# An antibody Fv against a DUF6984 family protein

The binder, an antibody Fv, covered a stretch of strands and loops on a DUF6984 family protein from Aureibaculum. This surface combined acidic side chains with a hydrophobic patch of leucine, tryptophan and phenylalanine. All structures and binding outcomes here were computed, and none was measured.

Target: MKPIRDLTKEEIELTTYLLSLIPEFDVEIPKKAWTMDDEEMGSISFDLEGKAEFGEVLIQAEYEDTDGVTVLITLTEDKGGNLFELDFWKTDFTKLIEYPKPEKINQENDNN

Starting design: VH: DVQLQESGPSLVKPSQTLSLTCSVTGDSVSRGYWSWIRKFPGNRLEYMGYVDYDGDTYYNPSLKSRISITRDTSKNQYYLDLNSVTTEDTATYYCANSNLDYWGQGTLVTVSA VL: DIVLTQSPATLSVTPGNSVSLSCRASQSVDPGFHWYQQKSHESPRLLIKYLRMRASGIPSRFSGSGSGTDFTLSINSVETEDFGMYFCQQALGFPYTFGGGTKLEIK

Predicted complex (target, then binder):
Amino acid sequence: MKPIRDLTKEEIELTTYLLSLIPEFDVEIPKKAWTMDDEEMGSISFDLEGKAEFGEVLIQAEYEDTDGVTVLITLTEDKGGNLFELDFWKTDFTKLIEYPKPEKINQENDNN
Amino acid sequence: DVQLQESGPSLVKPSQTLSLTCSVTGDSVSRGYWSWIRKFPGNRLEYMGYVDYDGDTYYNPSLKSRISITRDTSKNQYYLDLNSVTTEDTATYYCANSNLDYWGQGTLVTVSA
Amino acid sequence: DIVLTQSPATLSVTPGNSVSLSCRASQSVDPGFHWYQQKSHESPRLLIKYLRMRASGIPSRFSGSGSGTDFTLSINSVETEDFGMYFCQQALGFPYTFGGGTKLEIK
């Protein structure tokens, strides 16, 4: 059974920021998510019932954690156009030390 | 900007130890992880291993008993030692940062009697 | 080790035309998949990181696509400075591995 919870303030801020970078994407941020089992990298799923299918990547961005290791952030949508996952991949596979604030995000995106 | 530069001998005799230095500016070797990569004649690239921010090392199993990667945080340098070399270790050796977006210029090391 | 197979080994193109380079992985490497360019007497240059994210300073004519095990580097309207070697690389499973390369040459 998934441990469904409210989004944290930091998760809301980050998701809001990432969505602001996507032209004409107008999707309401869900109030609830569950923390994925990803070795404490901080990924969350908006698929509360586990029935949605991955649709496409909306945006990718990266930041440097306090240990100097790069973290890839991927925001995705399901096939119905709803937010699917906010994924964190720390490139040495260790846990996240510092959750990113928007000012730390580096983004280069050519799908705009 | 991060800059990396390899230094060391260009010629090493078989059975000896190949030793290279990577000097880093614009970032600290105490952060992230720092790689050694080599390119053989014929354009084959091999990822050799890395040393991380804690000083832990991770080596390609093909090299594990022969390779040592170390660092000196006070000099902002890290090092490659490859023991018991043969002519098959002739390659251009590169140092690079964790994301492989900054590389040294490469140094050709020839292993020959 | 995760094997990356690049095809074709050599690709001849007239400047101004578009090309696609293929890389196939022996298992899924998403999202730890990258593309590099290497010109003669130069170090490798990161082009595309994490399947599709262009590295800093890379022209928009370069794009990456694919998922799972099948990946493509596309170069729209090839320019004379684009000729050289192209390598794919995975950084999802240690040891990290590179493809055998595709040489892009003038037709």

Numbering runs sequentially along each chain. Binder residues are marked VH or VL, and unmarked residues belong to the target.

At the start, VH R31, VH G32 and VH Y53 gathered around the target segment from E64 to V69. VL P31, VL Y50 and VL L92 covered the patch formed by L72, W89 and F93, while VL K49 and VL R54 paired with E62 and D110, respectively.

## Mutant 1

VH R31S/G32I with VL P31S ranked far lower than the starting design. VH R31 had formed a salt bridge with E64, VH G32 a backbone hydrogen bond with D67, and VL P31 had rested on L72 and W89. The mutant could not be placed reliably, and no single replacement could be blamed.

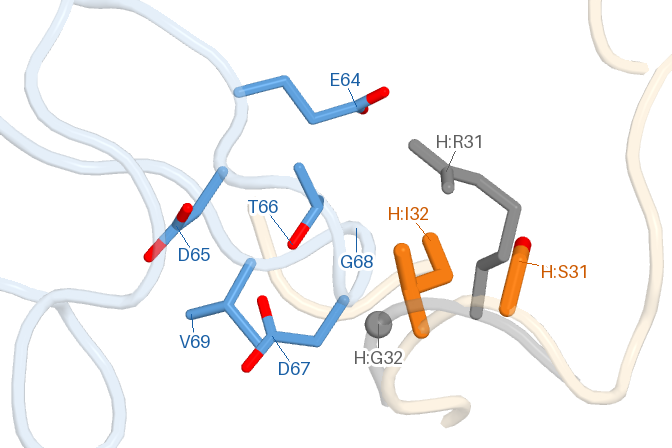
VH R31S/G32I is overlaid on the earlier pose near target E64 to V69, with old side chains gray, new ones orange and target residues blue. In every panel, a dashed line is a polar contact in that particular model; the description keeps to bonds found in a majority of the models.

## Mutant 2

VH Y53W alone ranked far lower. The tyrosine had lain against D67 and V69, whereas tryptophan gave no dependable pose. Its larger ring may not have fitted beside the target loop.

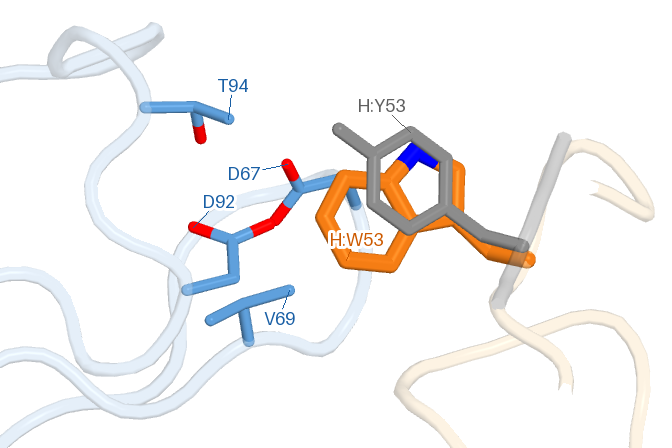
VH Y53W is overlaid on the earlier pose beside target D67 and V69.

## Mutant 3

Combining VH G32D/S98N with VL S56G gave a far lower ranking, and the binding mode became uncertain. The serines had only brushed the target. Aspartate at VH 32 would bring bulk and negative charge beside D67, a plausible but unisolated cause.

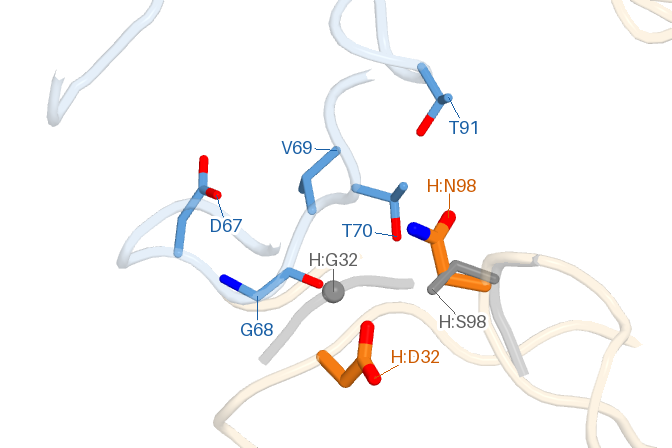
VH G32D/S98N is superimposed on the earlier pose near target D67, G68 and T70.

## Mutant 4

VH Y53N with VL Y50L ranked far lower. Both replacements removed aromatic rings, the first from D67 and V69, the second from L72 and W89. No convincing complex emerged, perhaps because the smaller side chains covered these surfaces poorly.

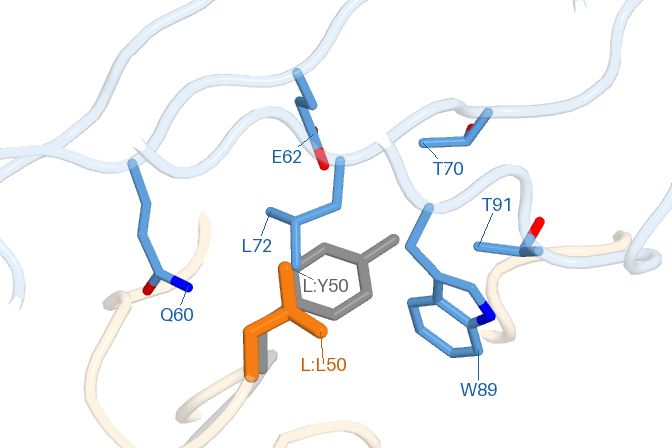
VL Y50L is laid onto the earlier pose beside target L72 and W89.

## Mutant 5

VL Y50V/R54N/A55N ranked far lower, with no trustworthy pose. VL A55 had made no lasting contact, so likelier causes were the loss of the tyrosine against L72 and W89 and of the arginine's charge opposite D110.

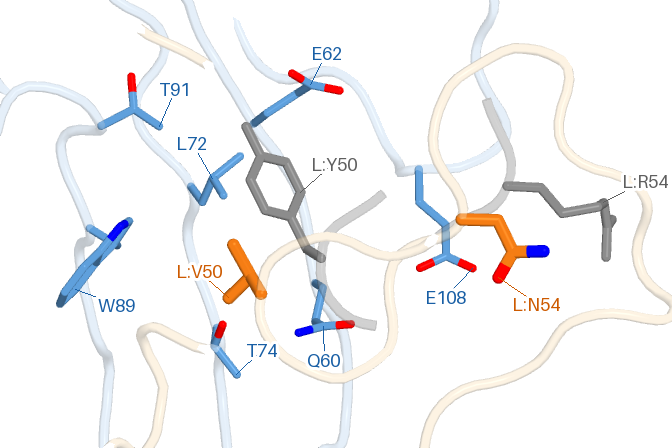
VL Y50V/R54N is shown with target E62, L72 and W89.

## Mutant 6

VH V29I with VL D30S ranked higher and became the best design so far. Neither position held a steady target contact before or after, so direct contacts did not explain the gain. Elsewhere, VH Y33 settled against V69 and D92, VL R54 gained a backbone hydrogen bond with D110, and VL M53 left A61. VH D27 also no longer sat near the like-charged E64. Loop adjustments, or less negative charge facing an acidic target, may have helped.

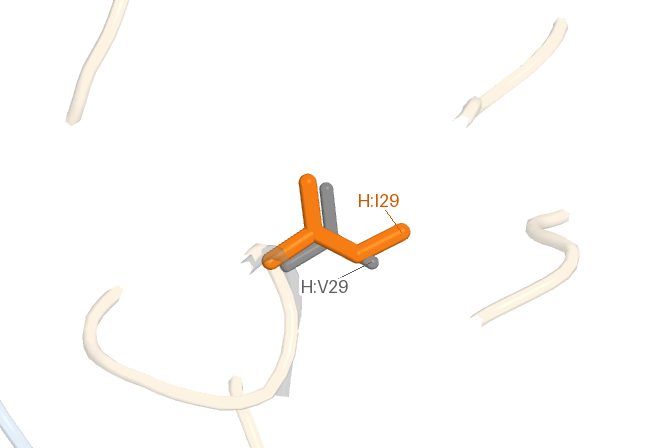
VH V29I is shown with no target residue near enough to draw.

## Mutant 7

VH G32T/Y33E ranked far lower than mutant 6 and lacked a reliable pose. VH Y33 had contacted V69 and D92 and hydrogen-bonded to T91. Glutamate there might repel D92, while threonine might crowd the backbone's approach to D67.

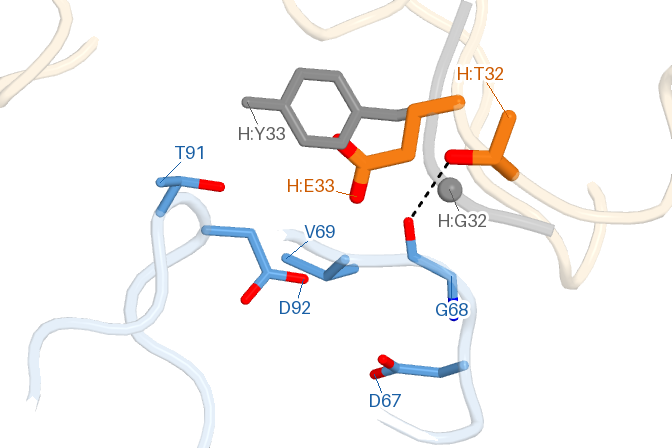
VH G32T/Y33E appears with target D67, V69, T91 and D92.

## Mutant 8

VL G32F/K49R/Y50F ranked far lower, and its placement was uncertain. VL K49 had paired with E62, which also accepted a hydrogen bond from VL Y50. Phenylalanine lacks the hydroxyl for that bond, and a ring replacing VL G32 could have crowded W89.

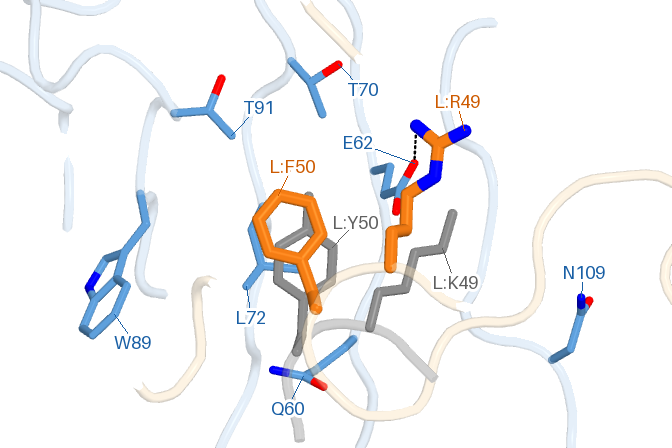
VL K49R/Y50F appears with target E62, L72 and W89.

## Mutant 9

A far lower ranking followed VH R31M/N99R with VL L92F. The original residues had supplied a salt bridge to E64, a hydrogen bond to T70 and packing against W89, respectively. Without a credible pose, lost polar bonds and added bulk both remained possible explanations.

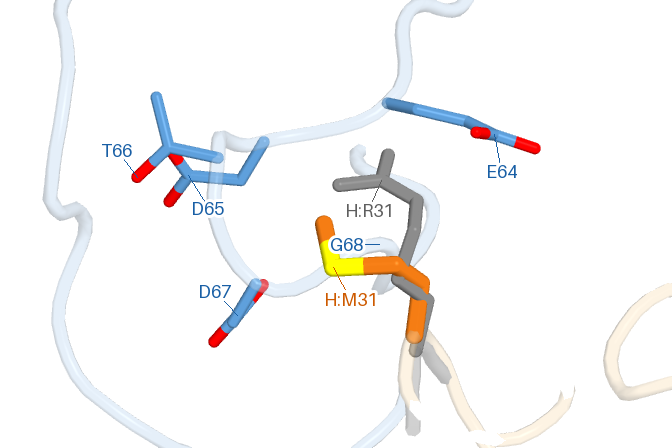
VH R31M is drawn with target E64, T66 and G68.

## Mutant 10

VL L92M ranked higher and was carried forward. Leucine had contacted W89 in mutant 6, whereas methionine reached both W89 and F93, suggesting that a longer, flexible side chain suited this hydrophobic patch. VL K49 also gained packing against E62 and VL S56 a backbone hydrogen bond to N109, while VH Y33 lost its packing against D92.

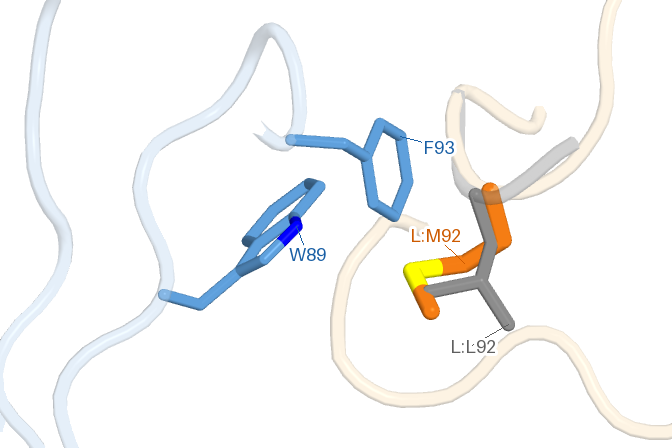
VL L92M is shown beside target W89 and F93.

## Mutant 11

Against mutant 10, VL P31L ranked far lower. Leucine still touched L72 and W89, but VL K49 lost its contacts with N109 and its packing against E62. Proline's rigidity may have held the loop in a shape that supported the wider interface.

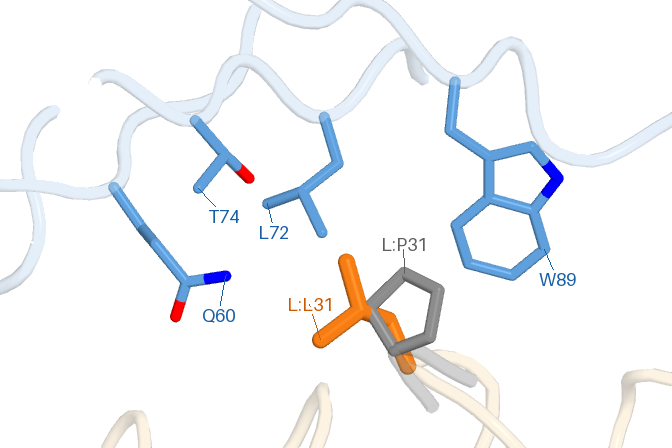
VL P31L is shown beside target L72 and W89.

## Mutant 12

VL M53Y/A55L ranked far lower and yielded no dependable complex. VL M53 had lain against Q60 and N109, and VL A55 had grazed N109. There may have been too little room to enlarge both.

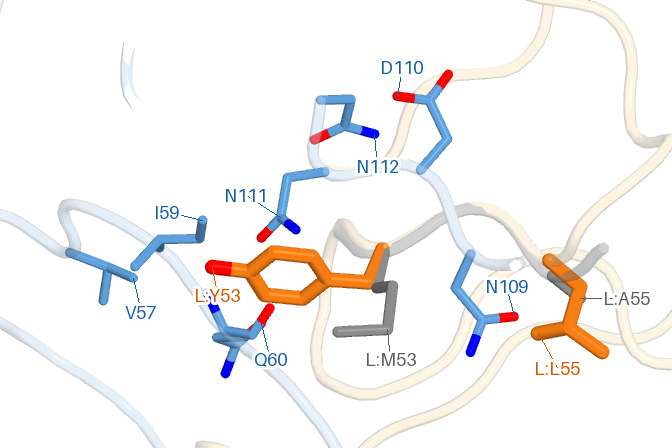
VL M53Y/A55L is overlaid on the earlier pose near target Q60 and N109.

## Mutant 13

VH R31K with VL R54G ranked lower. Lysine touched D67 and G68 but, despite its charge, reproduced neither arginine's salt bridge with E64 nor its hydrogen bond to the T66 backbone. Glycine gave up the contacts with D110, and VL K49 lost those with N109. Either replacement could have contributed.

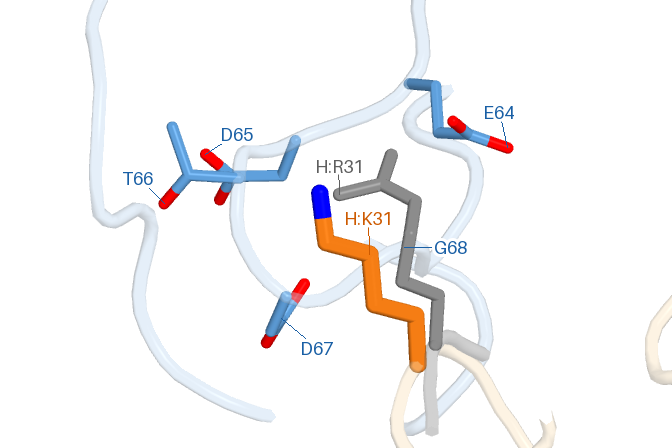
VH R31K appears with target E64, T66, D67 and G68.

## Mutant 14

VH Y53H with VL S56R/Y96F ranked higher, succeeding mutant 10 as the best design so far. Histidine lost tyrosine's contact with V69 but stayed against D67 and added a hydrogen bond to it. VL R56 traded a backbone hydrogen bond to N109 for packing and a salt bridge with E108, while VL F96 only skimmed F93. VH Y33 regained D92, and VL M92 lost F93. The new bonds to acidic residues plausibly helped, although none of the replacements was tested alone.

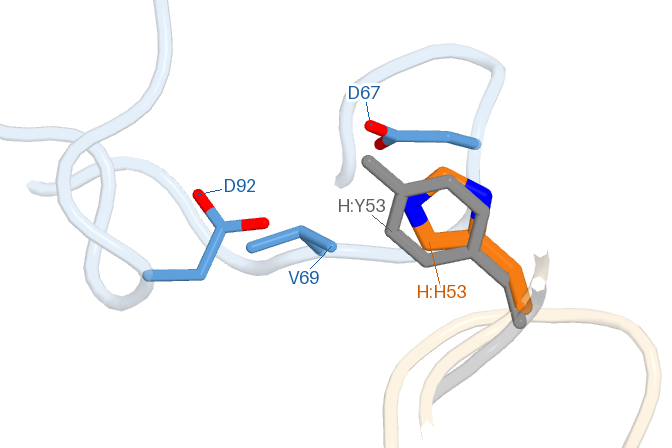
VH Y53H is drawn with target D67, V69 and D92.

## Mutant 15

VL Y50R ranked far lower than mutant 14, with no reliable placement. Tyrosine had hydrogen-bonded to E62 while lying against E62, L72 and W89. Although arginine could complement E62 in charge, it probably suited the hydrophobic neighbours poorly.

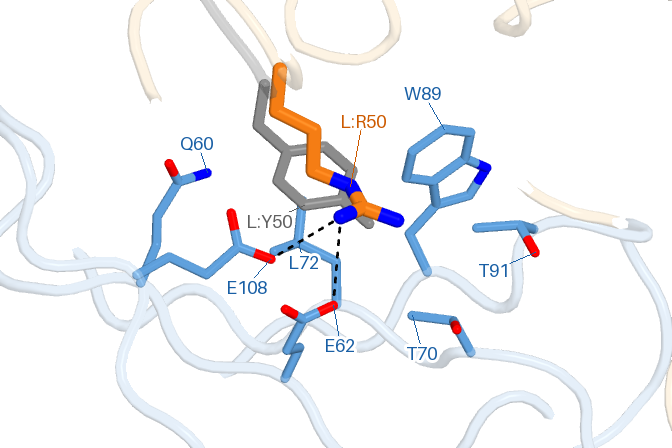
VL Y50R is shown with target E62, L72 and W89.

## Mutant 16

Together, VH R31I and VL A91S ranked far lower. Isoleucine kept the contact with G68 but lost the bonds to E64 and T66, and VL Y50 lost its hold on E62. VL 91 remained marginal to W89 and F93, making removal of the arginine the likelier cause.

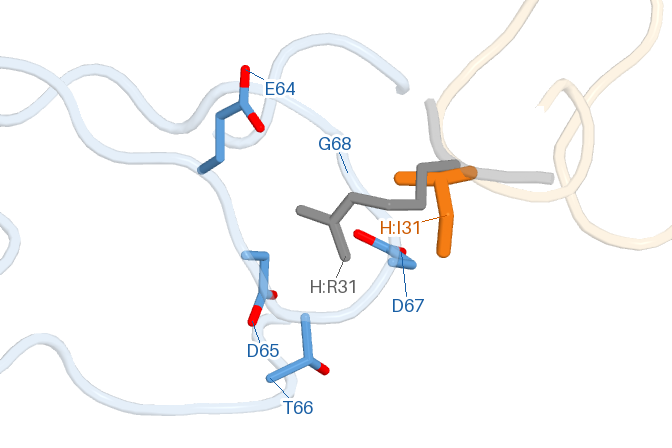
VH R31I appears beside target E64, T66 and G68.

## Mutant 17

With VL Y50N, the design ranked lower. Asparagine preserved the hydrogen bond to E62 and the contact with L72 but no longer packed against E62 or W89. Keeping that bond may explain why it cost less than arginine, though the ring apparently mattered too.

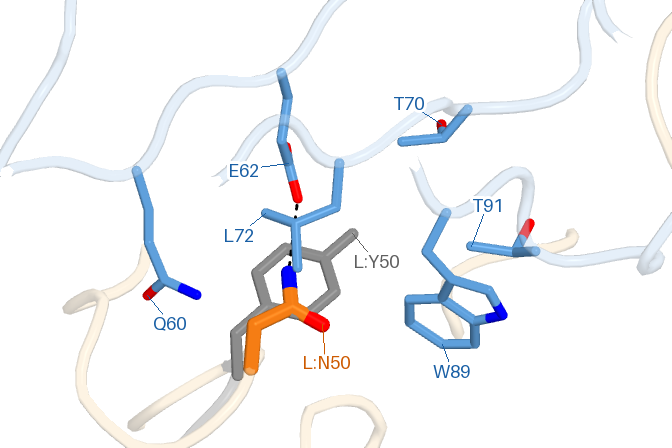
VL Y50N is drawn beside target E62, L72 and W89.

## The resulting design

Mutant 14 was the best overall and ranked far higher than the start, with a confidently predicted interface. It carried VH V29I/Y53H and VL D30S/S56R/L92M/Y96F.

Final design: VH: DVQLQESGPSLVKPSQTLSLTCSVTGDSISRGYWSWIRKFPGNRLEYMGYVDHDGDTYYNPSLKSRISITRDTSKNQYYLDLNSVTTEDTATYYCANSNLDYWGQGTLVTVSA VL: DIVLTQSPATLSVTPGNSVSLSCRASQSVSPGFHWYQQKSHESPRLLIKYLRMRARGIPSRFSGSGSGTDFTLSINSVETEDFGMYFCQQAMGFPFTFGGGTKLEIK

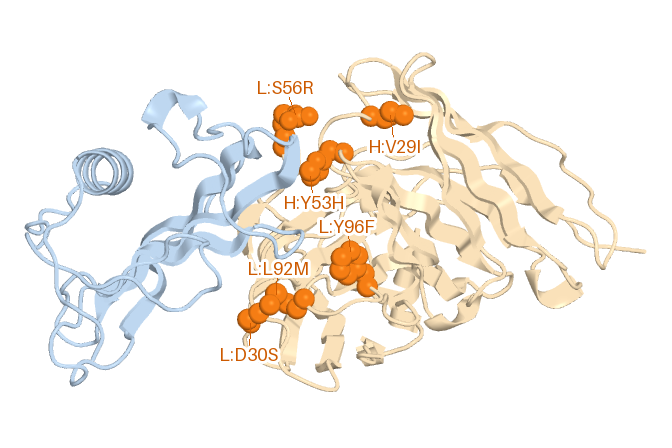
The final complex shows the target in pale blue and the binder in pale orange, with side chains changed from the start as orange spheres.

## What this target wants from a binder

The predictions favored well-placed positive charges opposite the target's acids: VH R31 at E64, VL K49 at E62, VL R54 at D110 and VL R56 at E108. Around D67, they favored glycine at VH 32 and a compact, hydrogen-bonding histidine at VH 53, with VH Y33 against D92 and VH N99 bonded to T70. Much of this evidence came from combined replacements.

Single replacements gave clearer guidance at the hydrophobic patch. There the predictions favored rigid proline at VL 31, flexible methionine at VL 92, and tyrosine at VL 50, whose ring covered L72 and W89 while its hydroxyl reached E62.

The rankings argued against tryptophan at VH 53, acidic residues at VH 32 or 33, enlarging VL 53 and 55 together, and giving up VH R31 or VL Y50. Even on this acidic surface, added positive charge was not predicted to make up for lost aromatic packing.